Engineer: The target is a bacterial rhodanese domain-containing protein: MPKTFGQMVSEAMAAVTAVKPAEAQRRLQQDRNILVIDVRDAADILLTGRIPGAVNISYGSLTYKADQGVPQEWRDPRLQDRSRPIITYCILGPLGTLGAKLLKDMGFTNVAFVEGGIQGWKDAGLPTEAQ

The starting binder is an antibody Fv: VH: EVQLVQSGAEVKKPGASVKVSCKASGYTSTSQFIYWVRQAPGQGLEWIGEILLVNGETNFNEKFKSRATLTVDTSTSTAYLELSSLRSEDTAVYYCARLGDDDYWGQGTLVTVSS VL: DIQMTQSPSSLSASVGDRVTITCKASQNIYKNLAWFQQKPGKAPKGLIRSASTLESGVPSRFSGSGSGTDFTLTISSLQPEDFATYYCQQVFDSTLTFGQGTKVEIK

The predicted pose of the binder on its target:
């Protein structure tokens, strides 16, 4: 049987830390070095906005942008310190969870995802940015 | 410009409850937490809990979880700590704070629990 | 729960001395450590966040270092106004644990 999307997400959820939107906000208030990554394709951000200060790095490009063995022009300078705290998110949580698992597999030591994604963030009453 | 002003000192008997207020003045963001910290005489700082102003979500030090209640009144920009079943070891100065980008501390509220 | 252990619990030093205070976490907290100063009868004042970043208005004689479990606050040349108690706090998880404090007394 091929592995389903739901099975991949369940396995990732067992391997990475979930943070509720309020806890994510608390961490962001206390630590300016946290990188918040919106792992969606850029067009989807127009529909919801983004978590304040988040950067968009599509899940499809996350691997080579975070790798240190690829040509330097493929790398993202923000992803070259594997000790940097990272919080990933998407719309509802699943893709953000997969993004966190991907970075953990690549040696990032402090990775979490936002439970419920940006929708959960909005449901908690937290503000968003346009773009 | 942002100030946190706390209610005045309280004297309570063991077994009573106390409610300490913390009013924010100046402009405030509702995406901020109010933290509660206490300090017994001659002792260090002890975190009690926190409340997110926008939705009232709380986190507590497990030691206080069964006896502490945190609430917020957004119309008055006031946070509240209620501590029940008071004991003499609850005698302390209680502080509210907004920690993070900028730190703002209340002036402290002395709560004395004595028979 | 993440325990934070400071040492020493107190020290005496002269103006101009270099003072070092340590803080040890019971588990890896990365750089999620803050330092506070508290003078008698006053609320605490933030000094350092993220283990080494000075807060606004804090004199450059204060510095912080460390990561993981071992952290240090250093005062390079102690001044009379530095008589105070110093606390570390982990801000890694929601338990937000303080160290027990280090009292610095001027000889």
């Amino acid at each position: 049987m091929p592995k389903t999307f739901g099975q991949m997400v369940s396995e990732a959820m067992a391997a990475v830390t979930a943070v509720k939107p309020a806890e994510a906000q608390r961490r962001l208030q206390q630590d300016r070095n946290i990188l918040v990554i919106d792992v969606r394709d850029a067009a989807d951000i127009l529909l919801t906005g983004r978590i304040p200060g988040a950067v968009n790095i599509s899940y499809g490009s996350l691997t080579y942008k975070a790798d240190q063995g690829v040509p330097q022009e493929w790398r993202d300078p923000r992803l070259q310190d594997r000790s940097r705290p990272i919080i990933t998110y998407c719309i509802l949580g699943p893709l953000g969870t997969l993004g966190a698992k991907l970075l953990k597999d690549m040696g990032f030591t402090n990775v979490a995802f936002v439970e419920g994604g940006i929708q959960g963030w909005k449901d908690a009453g937290l503000p968003t940015e346009a773009q | 410009e942002v100030q946190l002003v706390q209610s005045g000192a309280e004297v309570k008997k063991p077994g009573a409850s106390v409610k300490v207020s913390c009013k924010a003045s100046g402009y405030t963001s509702t995406s901020q937490f109010i933290y509660w910290v206490r300090q017994a005489p001659g002792q260090g700082l002890e975190w009690i809990g926190e409340i997110l102003l926008v939705n009232g979500e709380t986190n507590f030090n497990e030691k206080f979880k069964s006896r502490a209640t945190l609430t917020v009144d957004t119309s008055t920009s006031t946070a509240y700590l209620e501590l029940s079943s008071l004991r003499s070891e609850d005698t302390a100065v209680y502080y509210c704070a907004r920690l993070g980008d900028d730190d703002y501390w209340g002036q402290g509220t002395l709560v004395t629990v004595s028979s | 729960d993440i325990q934070m252990t400071q040492s020493p619990s107190s020290l005496s030093a002269s103006v101009g001395d270099r003072v070092t205070i340590t803080c040890k976490a019971s588990q890896n907290i990365y750089k999620n450590l803050a330092w506070f100063q508290q003078k008698p009868g006053k609320a605490p004042k933030g000094l350092i966040r993220s283990a080494s970043t000075l807060e606004s208005g804090v004199p450059s004689r204060f510095s912080g270092s460390g990561s993981g479990t071992d952290f240090t606050l250093t005062i390079s040349s102690l001044q009379p106004e530095d008589f105070a108690t110093y606390y570390c706090q982990q801000v890694f998880d929601s338990t937000l644990t303080f160290g027990q404090g280090t009292k610095v007394e001027i000889k």

Where do they meet?

Analyst: Every structure here is predicted, and each substitution's effect is inferred from a computed interface score, with nothing measured. H: and L: mark the binder's heavy and light chains, each numbered sequentially, and target residues have no prefix.

The site centres on a helix bearing A22, Q25, R26, Q29 and Q30. H:F33 lies against A22 and R26, H:E50 forms a salt bridge with R26, and H:Y35 and L:R49 hydrogen-bond to Q30. Other contacts reach the target loops around R32, N110 and G125.

Engineer: What does H:E57W do in CDR-H2?

Analyst: It is expected to hurt. The glutamate only grazes A22, and with tryptophan the complex has no reliable pose. So faint a contact explains little, though the added bulk or lost charge may matter.

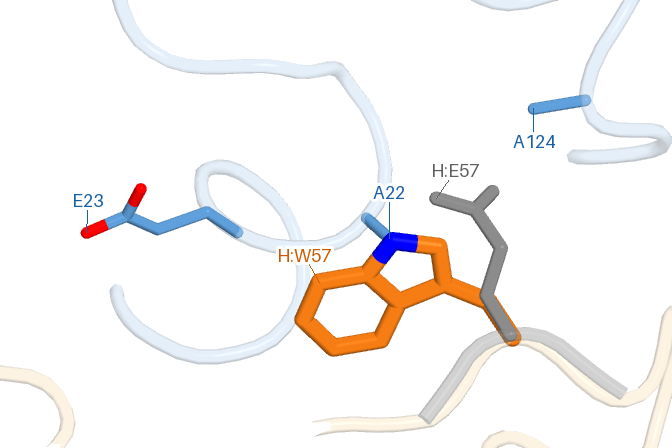
H:E57W is overlaid on the earlier pose near A22, E23 and A124, with the old side chain gray, the new one orange and target residues blue. Each close-up shows one of several predicted models, with close polar atoms joined by dashes; only those that persist from model to model count as bonds in the text.

Engineer: And H:S31L in CDR-H1?

Analyst: This variant is inferior by the score. Serine rests against P127 and hydrogen-bonds to Q25 through its backbone. Leucine could in principle keep that bond, yet the binding geometry becomes uncertain, suggesting limited room for a larger, nonpolar side chain.

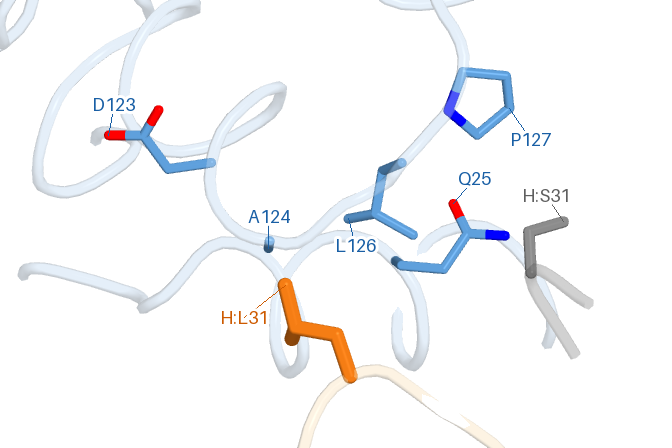
H:S31L is overlaid on the earlier pose beside Q25, L126 and P127.

Engineer: Suppose H:E50W and H:L52P in CDR-H2 come together with L:S94G in CDR-L3.

Analyst: The modelled interface deteriorates, leaving no dependable pose. Tryptophan cannot reproduce the salt bridge from H:E50 to R26, proline replaces the leucine lying against A22, and glycine replaces a serine that just brushes R26. Their separate effects are unknown.

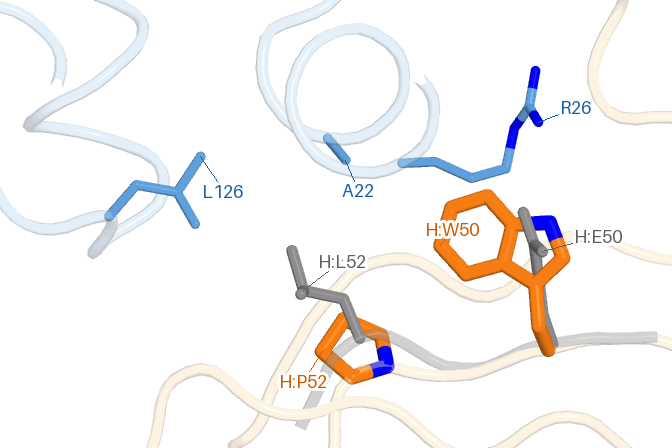
H:E50W and H:L52P appear on the earlier pose with A22, R26 and L126.

Engineer: What about H:L99G in CDR-H3?

Analyst: It is predicted to be damaging. Leucine makes only marginal contact with Q30, but the glycine variant cannot be placed with confidence. Perhaps leucine supports the loop's shape, which flexible glycine would loosen.

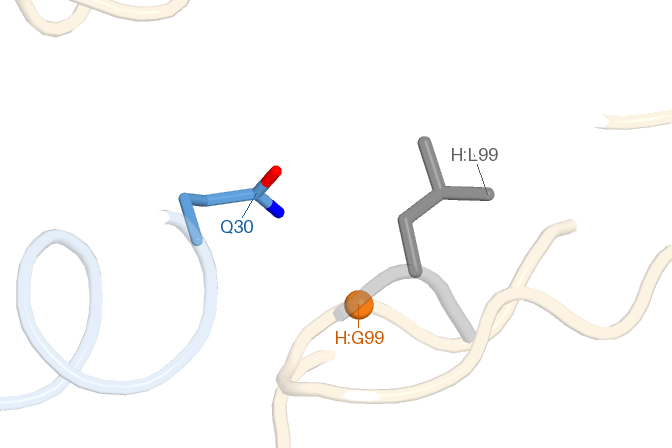
H:L99G is laid onto the earlier pose next to Q30.

Engineer: How does L:Y30F fare in CDR-L1?

Analyst: It is expected to be a weaker binder, so the start remains the working design. Tyrosine sits against N110 and hydrogen-bonds to the backbone of T109. Phenylalanine lacks the hydroxyl and yields no trustworthy pose, possibly because a wholly nonpolar ring suits this polar patch poorly.

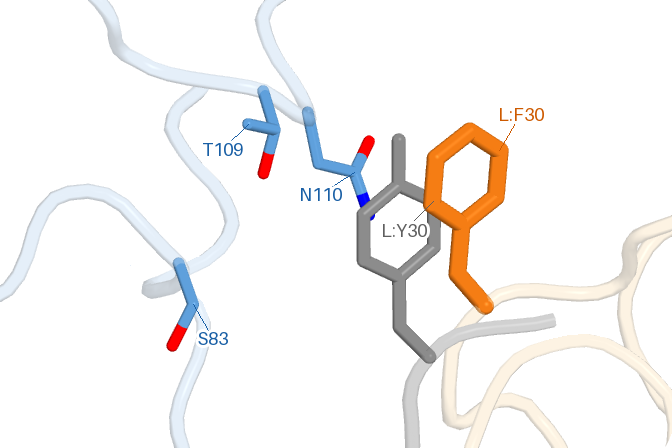
L:Y30F is shown with S83, T109 and N110.

Engineer: And L:V91T in CDR-L3?

Analyst: The modelled interface improves greatly, and this becomes the working design. Like valine, threonine touches Q30 and hydrogen-bonds to R26 through its backbone. The new hydrogen bonds are elsewhere, from the H:F33 backbone to Q29 and from L:S50 to D31. Threonine keeps valine's branched shape while swapping a methyl for a hydroxyl, which may let the binder settle better against the polar helix.

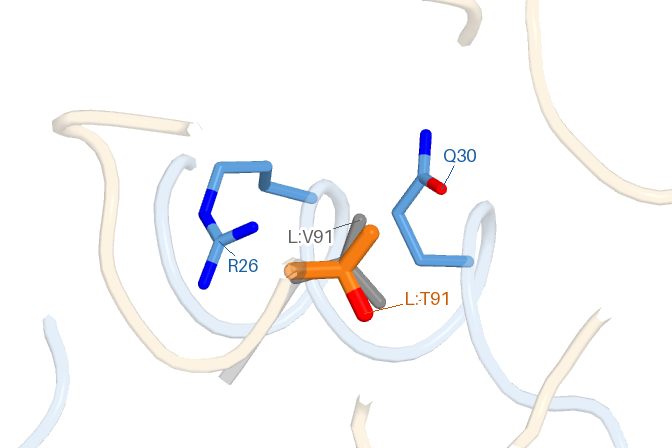
L:V91T is shown beside R26 and Q30.

Engineer: What happens with H:D101E in CDR-H3?

Analyst: It is predicted to be tolerated, with no real gain, and is not kept. Both acids lie against R32 and form a salt bridge with it, so the extra length seems unimportant.

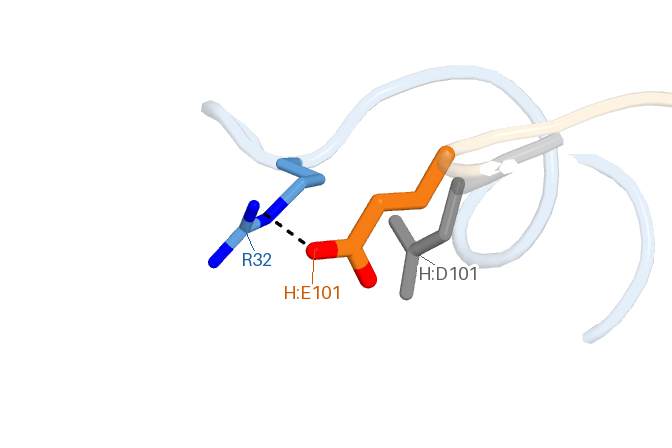
H:D101E is drawn with R32.

Engineer: Take H:S31N and H:F33E in CDR-H1, plus L:F92N in CDR-L3.

Analyst: That variant is far inferior by the score and has no clear pose. In the working design, H:F33 covers A22, Q25 and R26, H:S31 meets Q25 and P127, and the L:F92 backbone bonds to R26. Putting a charge in place of the central ring is a plausible cause, but any of the substitutions could contribute.

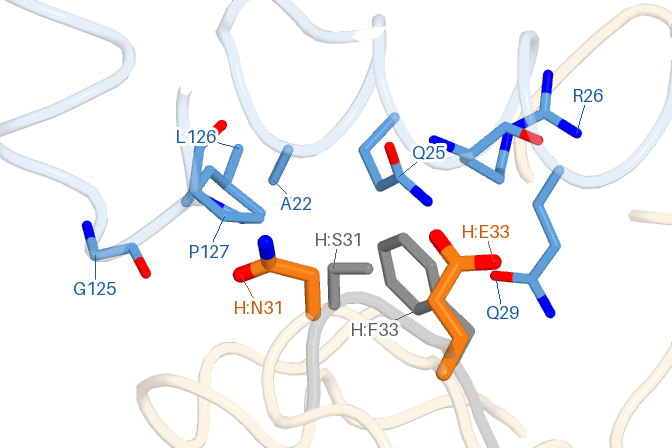
H:F33E and H:S31N are overlaid on the earlier pose near A22, Q25, R26, Q29 and P127.

Engineer: What does H:Y35W do in CDR-H1?

Analyst: It is expected to hurt. Tyrosine's hydrogen bond to Q30 disappears, and tryptophan only skims R26. The larger ring appears to shift its neighbours: H:Q32 and H:F33 lose their bonds to Q29, and H:F33 leaves Q25. In exchange, the H:S31 backbone bonds to Q29, H:N55 rests on A124, and H:E50 regains a salt bridge with R26 that the working design lacks. These gains do not compensate.

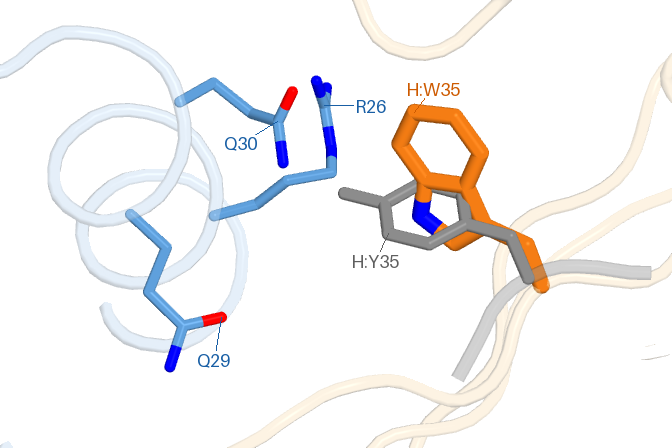
H:Y35W is shown with R26, Q29 and Q30.

Engineer: And H:E50T alone, in CDR-H2?

Analyst: The modelled interface deteriorates sharply, and the binder's placement becomes unreliable. The glutamate hardly touches R26 in the working design, so direct contact does not explain the size of the loss. Its negative charge may still complement the arginine at a distance.

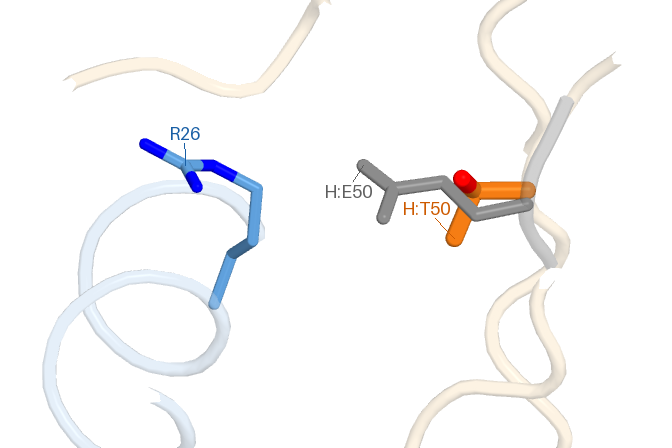
H:E50T is laid onto the earlier pose beside R26.

Engineer: Back in CDR-L1, what about L:Y30H?

Analyst: It is predicted to be advantageous and joins L:V91T in the working design. Histidine stays against N110 but gives up the bond to T109. That bond is therefore dispensable here, and its loss may not fully explain the phenylalanine result. A preference for a ring with some polarity fits both variants, although their backgrounds differ.

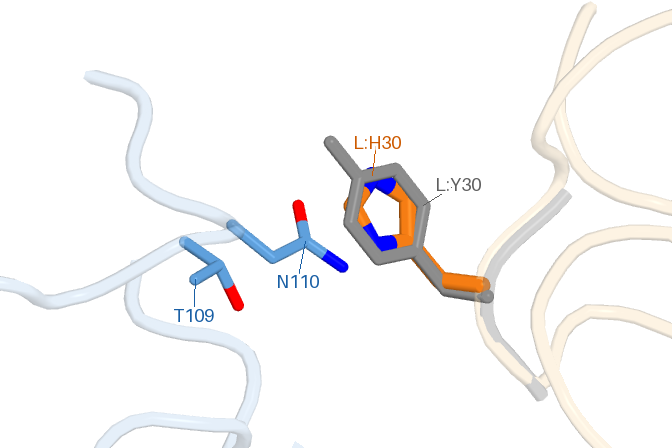
L:Y30H is drawn with T109 and N110.

Engineer: How does H:L99Y compare, in CDR-H3?

Analyst: It is about level by the score, so leucine stays. Leucine's backbone now bonds to Q29. Tyrosine keeps that bond and adds packing and a backbone bond with Q30, while H:L52 and H:V54 reach L126. More contacts do not necessarily make a better predicted interface.

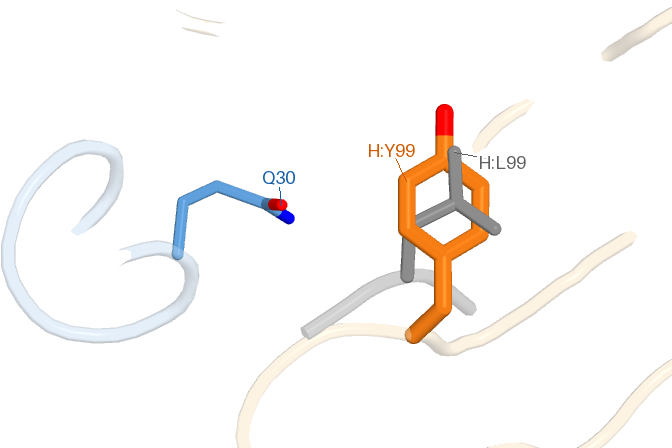
H:L99Y is shown next to Q30.

Engineer: And L:S94A in CDR-L3?

Analyst: It is expected to make little difference and is not carried forward. Either residue only brushes E23 and R26, so the hydroxyl appears to contribute little.

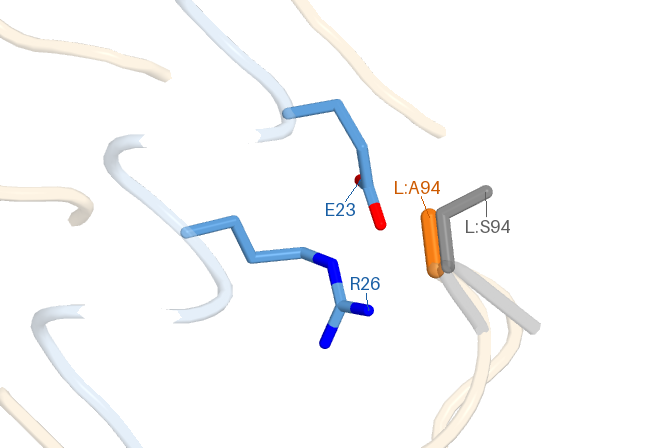
L:S94A appears with E23 and R26.

Engineer: What about H:V54Y in CDR-H2?

Analyst: This is expected to be a much weaker binder. Valine fits against G125, whereas tyrosine gives no convincing pose. Packing against glycine means approaching the target's backbone closely, which probably leaves little space for a large ring.

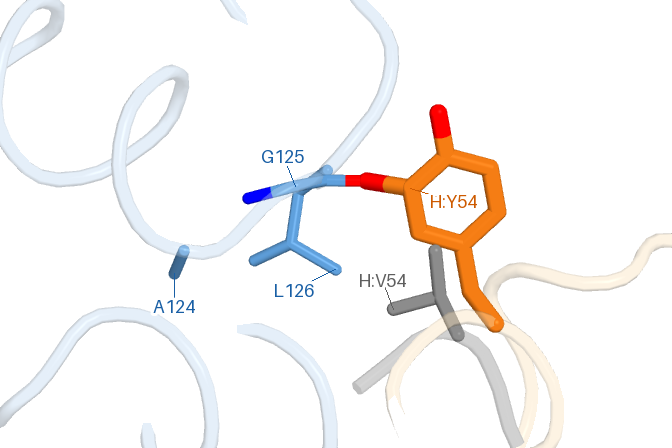
H:V54Y is shown beside A124, G125 and L126.

Engineer: Consider H:Q32Y in CDR-H1, H:L53P in CDR-H2 and L:F92Y in CDR-L3 together.

Analyst: The combination is far superior by the score, and all three enter the working design. H:Y32 still lies against Q29 but loses glutamine's hydrogen bond to it. Neither H:L53 nor H:P53 contacts the target consistently, and L:Y92 retains the backbone bond to R26. These contacts do not explain the gain. Proline might stiffen its loop, or H:Y32 might offer a broader surface, but no single substitution can be credited.

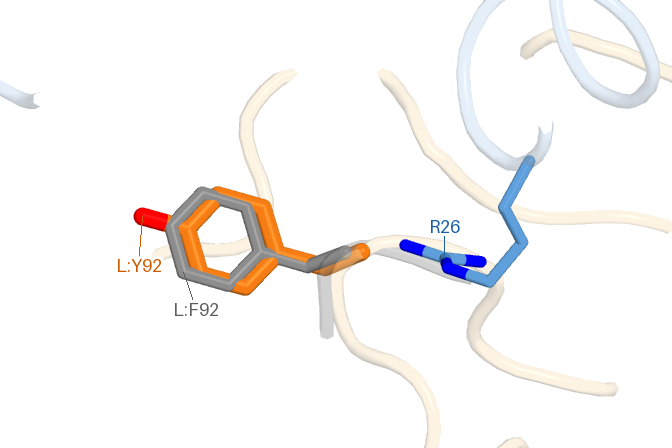
L:F92Y is drawn with R26.

Engineer: What does H:F33A do in CDR-H1?

Analyst: It is predicted to be severely damaging and is not kept. Phenylalanine spans A22, Q25 and R26 while its backbone bonds to Q29, and with alanine no reliable pose remains. This substitution isolates the ring, supporting the inference that it anchors the binder on the helix.

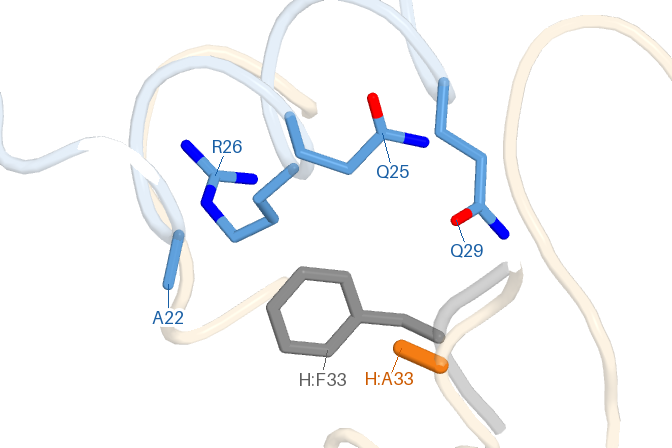
H:F33A is overlaid on the earlier pose with A22, Q25, R26 and Q29.

Engineer: Which design comes out best overall?

Analyst: The one carrying H:Q32Y, H:L53P, L:Y30H, L:V91T and L:F92Y. Its interface is confidently predicted, and it is expected to be a far stronger binder than the start: VH: EVQLVQSGAEVKKPGASVKVSCKASGYTSTSYFIYWVRQAPGQGLEWIGEILPVNGETNFNEKFKSRATLTVDTSTSTAYLELSSLRSEDTAVYYCARLGDDDYWGQGTLVTVSS VL: DIQMTQSPSSLSASVGDRVTITCKASQNIHKNLAWFQQKPGKAPKGLIRSASTLESGVPSRFSGSGSGTDFTLTISSLQPEDFATYYCQQTYDSTLTFGQGTKVEIK

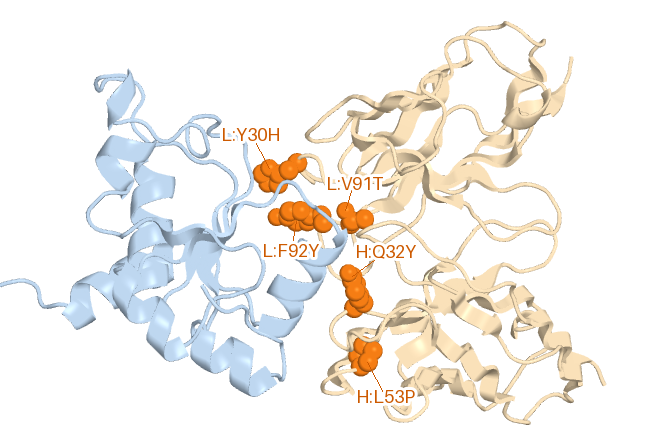
The whole final complex shows the target in pale blue, the binder in pale orange and side chains that differ from the start as orange spheres.

Engineer: So what does this target want from a binder?

Analyst: The predictions favor an aromatic ring on the helix, supplied by H:F33, surrounded by hydrogen bonds. H:Y35 and L:R49 engage Q30, L:S50 engages D31, and the backbones of CDR-H1, CDR-H3 and CDR-L3 bond along Q25, R26, Q29 and Q30. They also favor small, polar L:T91 beside Q30, a polar ring such as L:H30 against N110, and acidic H:E50 near R26. H:Y32, H:P53 and L:Y92 are supported only as a set.

There is some latitude, since H:L99 accepts tyrosine, H:D101 glutamate and L:S94 alanine. The predictions disfavor stripping the side chain from H:F33 or H:L99, putting phenylalanine in place of L:H30, and adding bulk at H:S31, H:Y35, H:V54 or H:E57.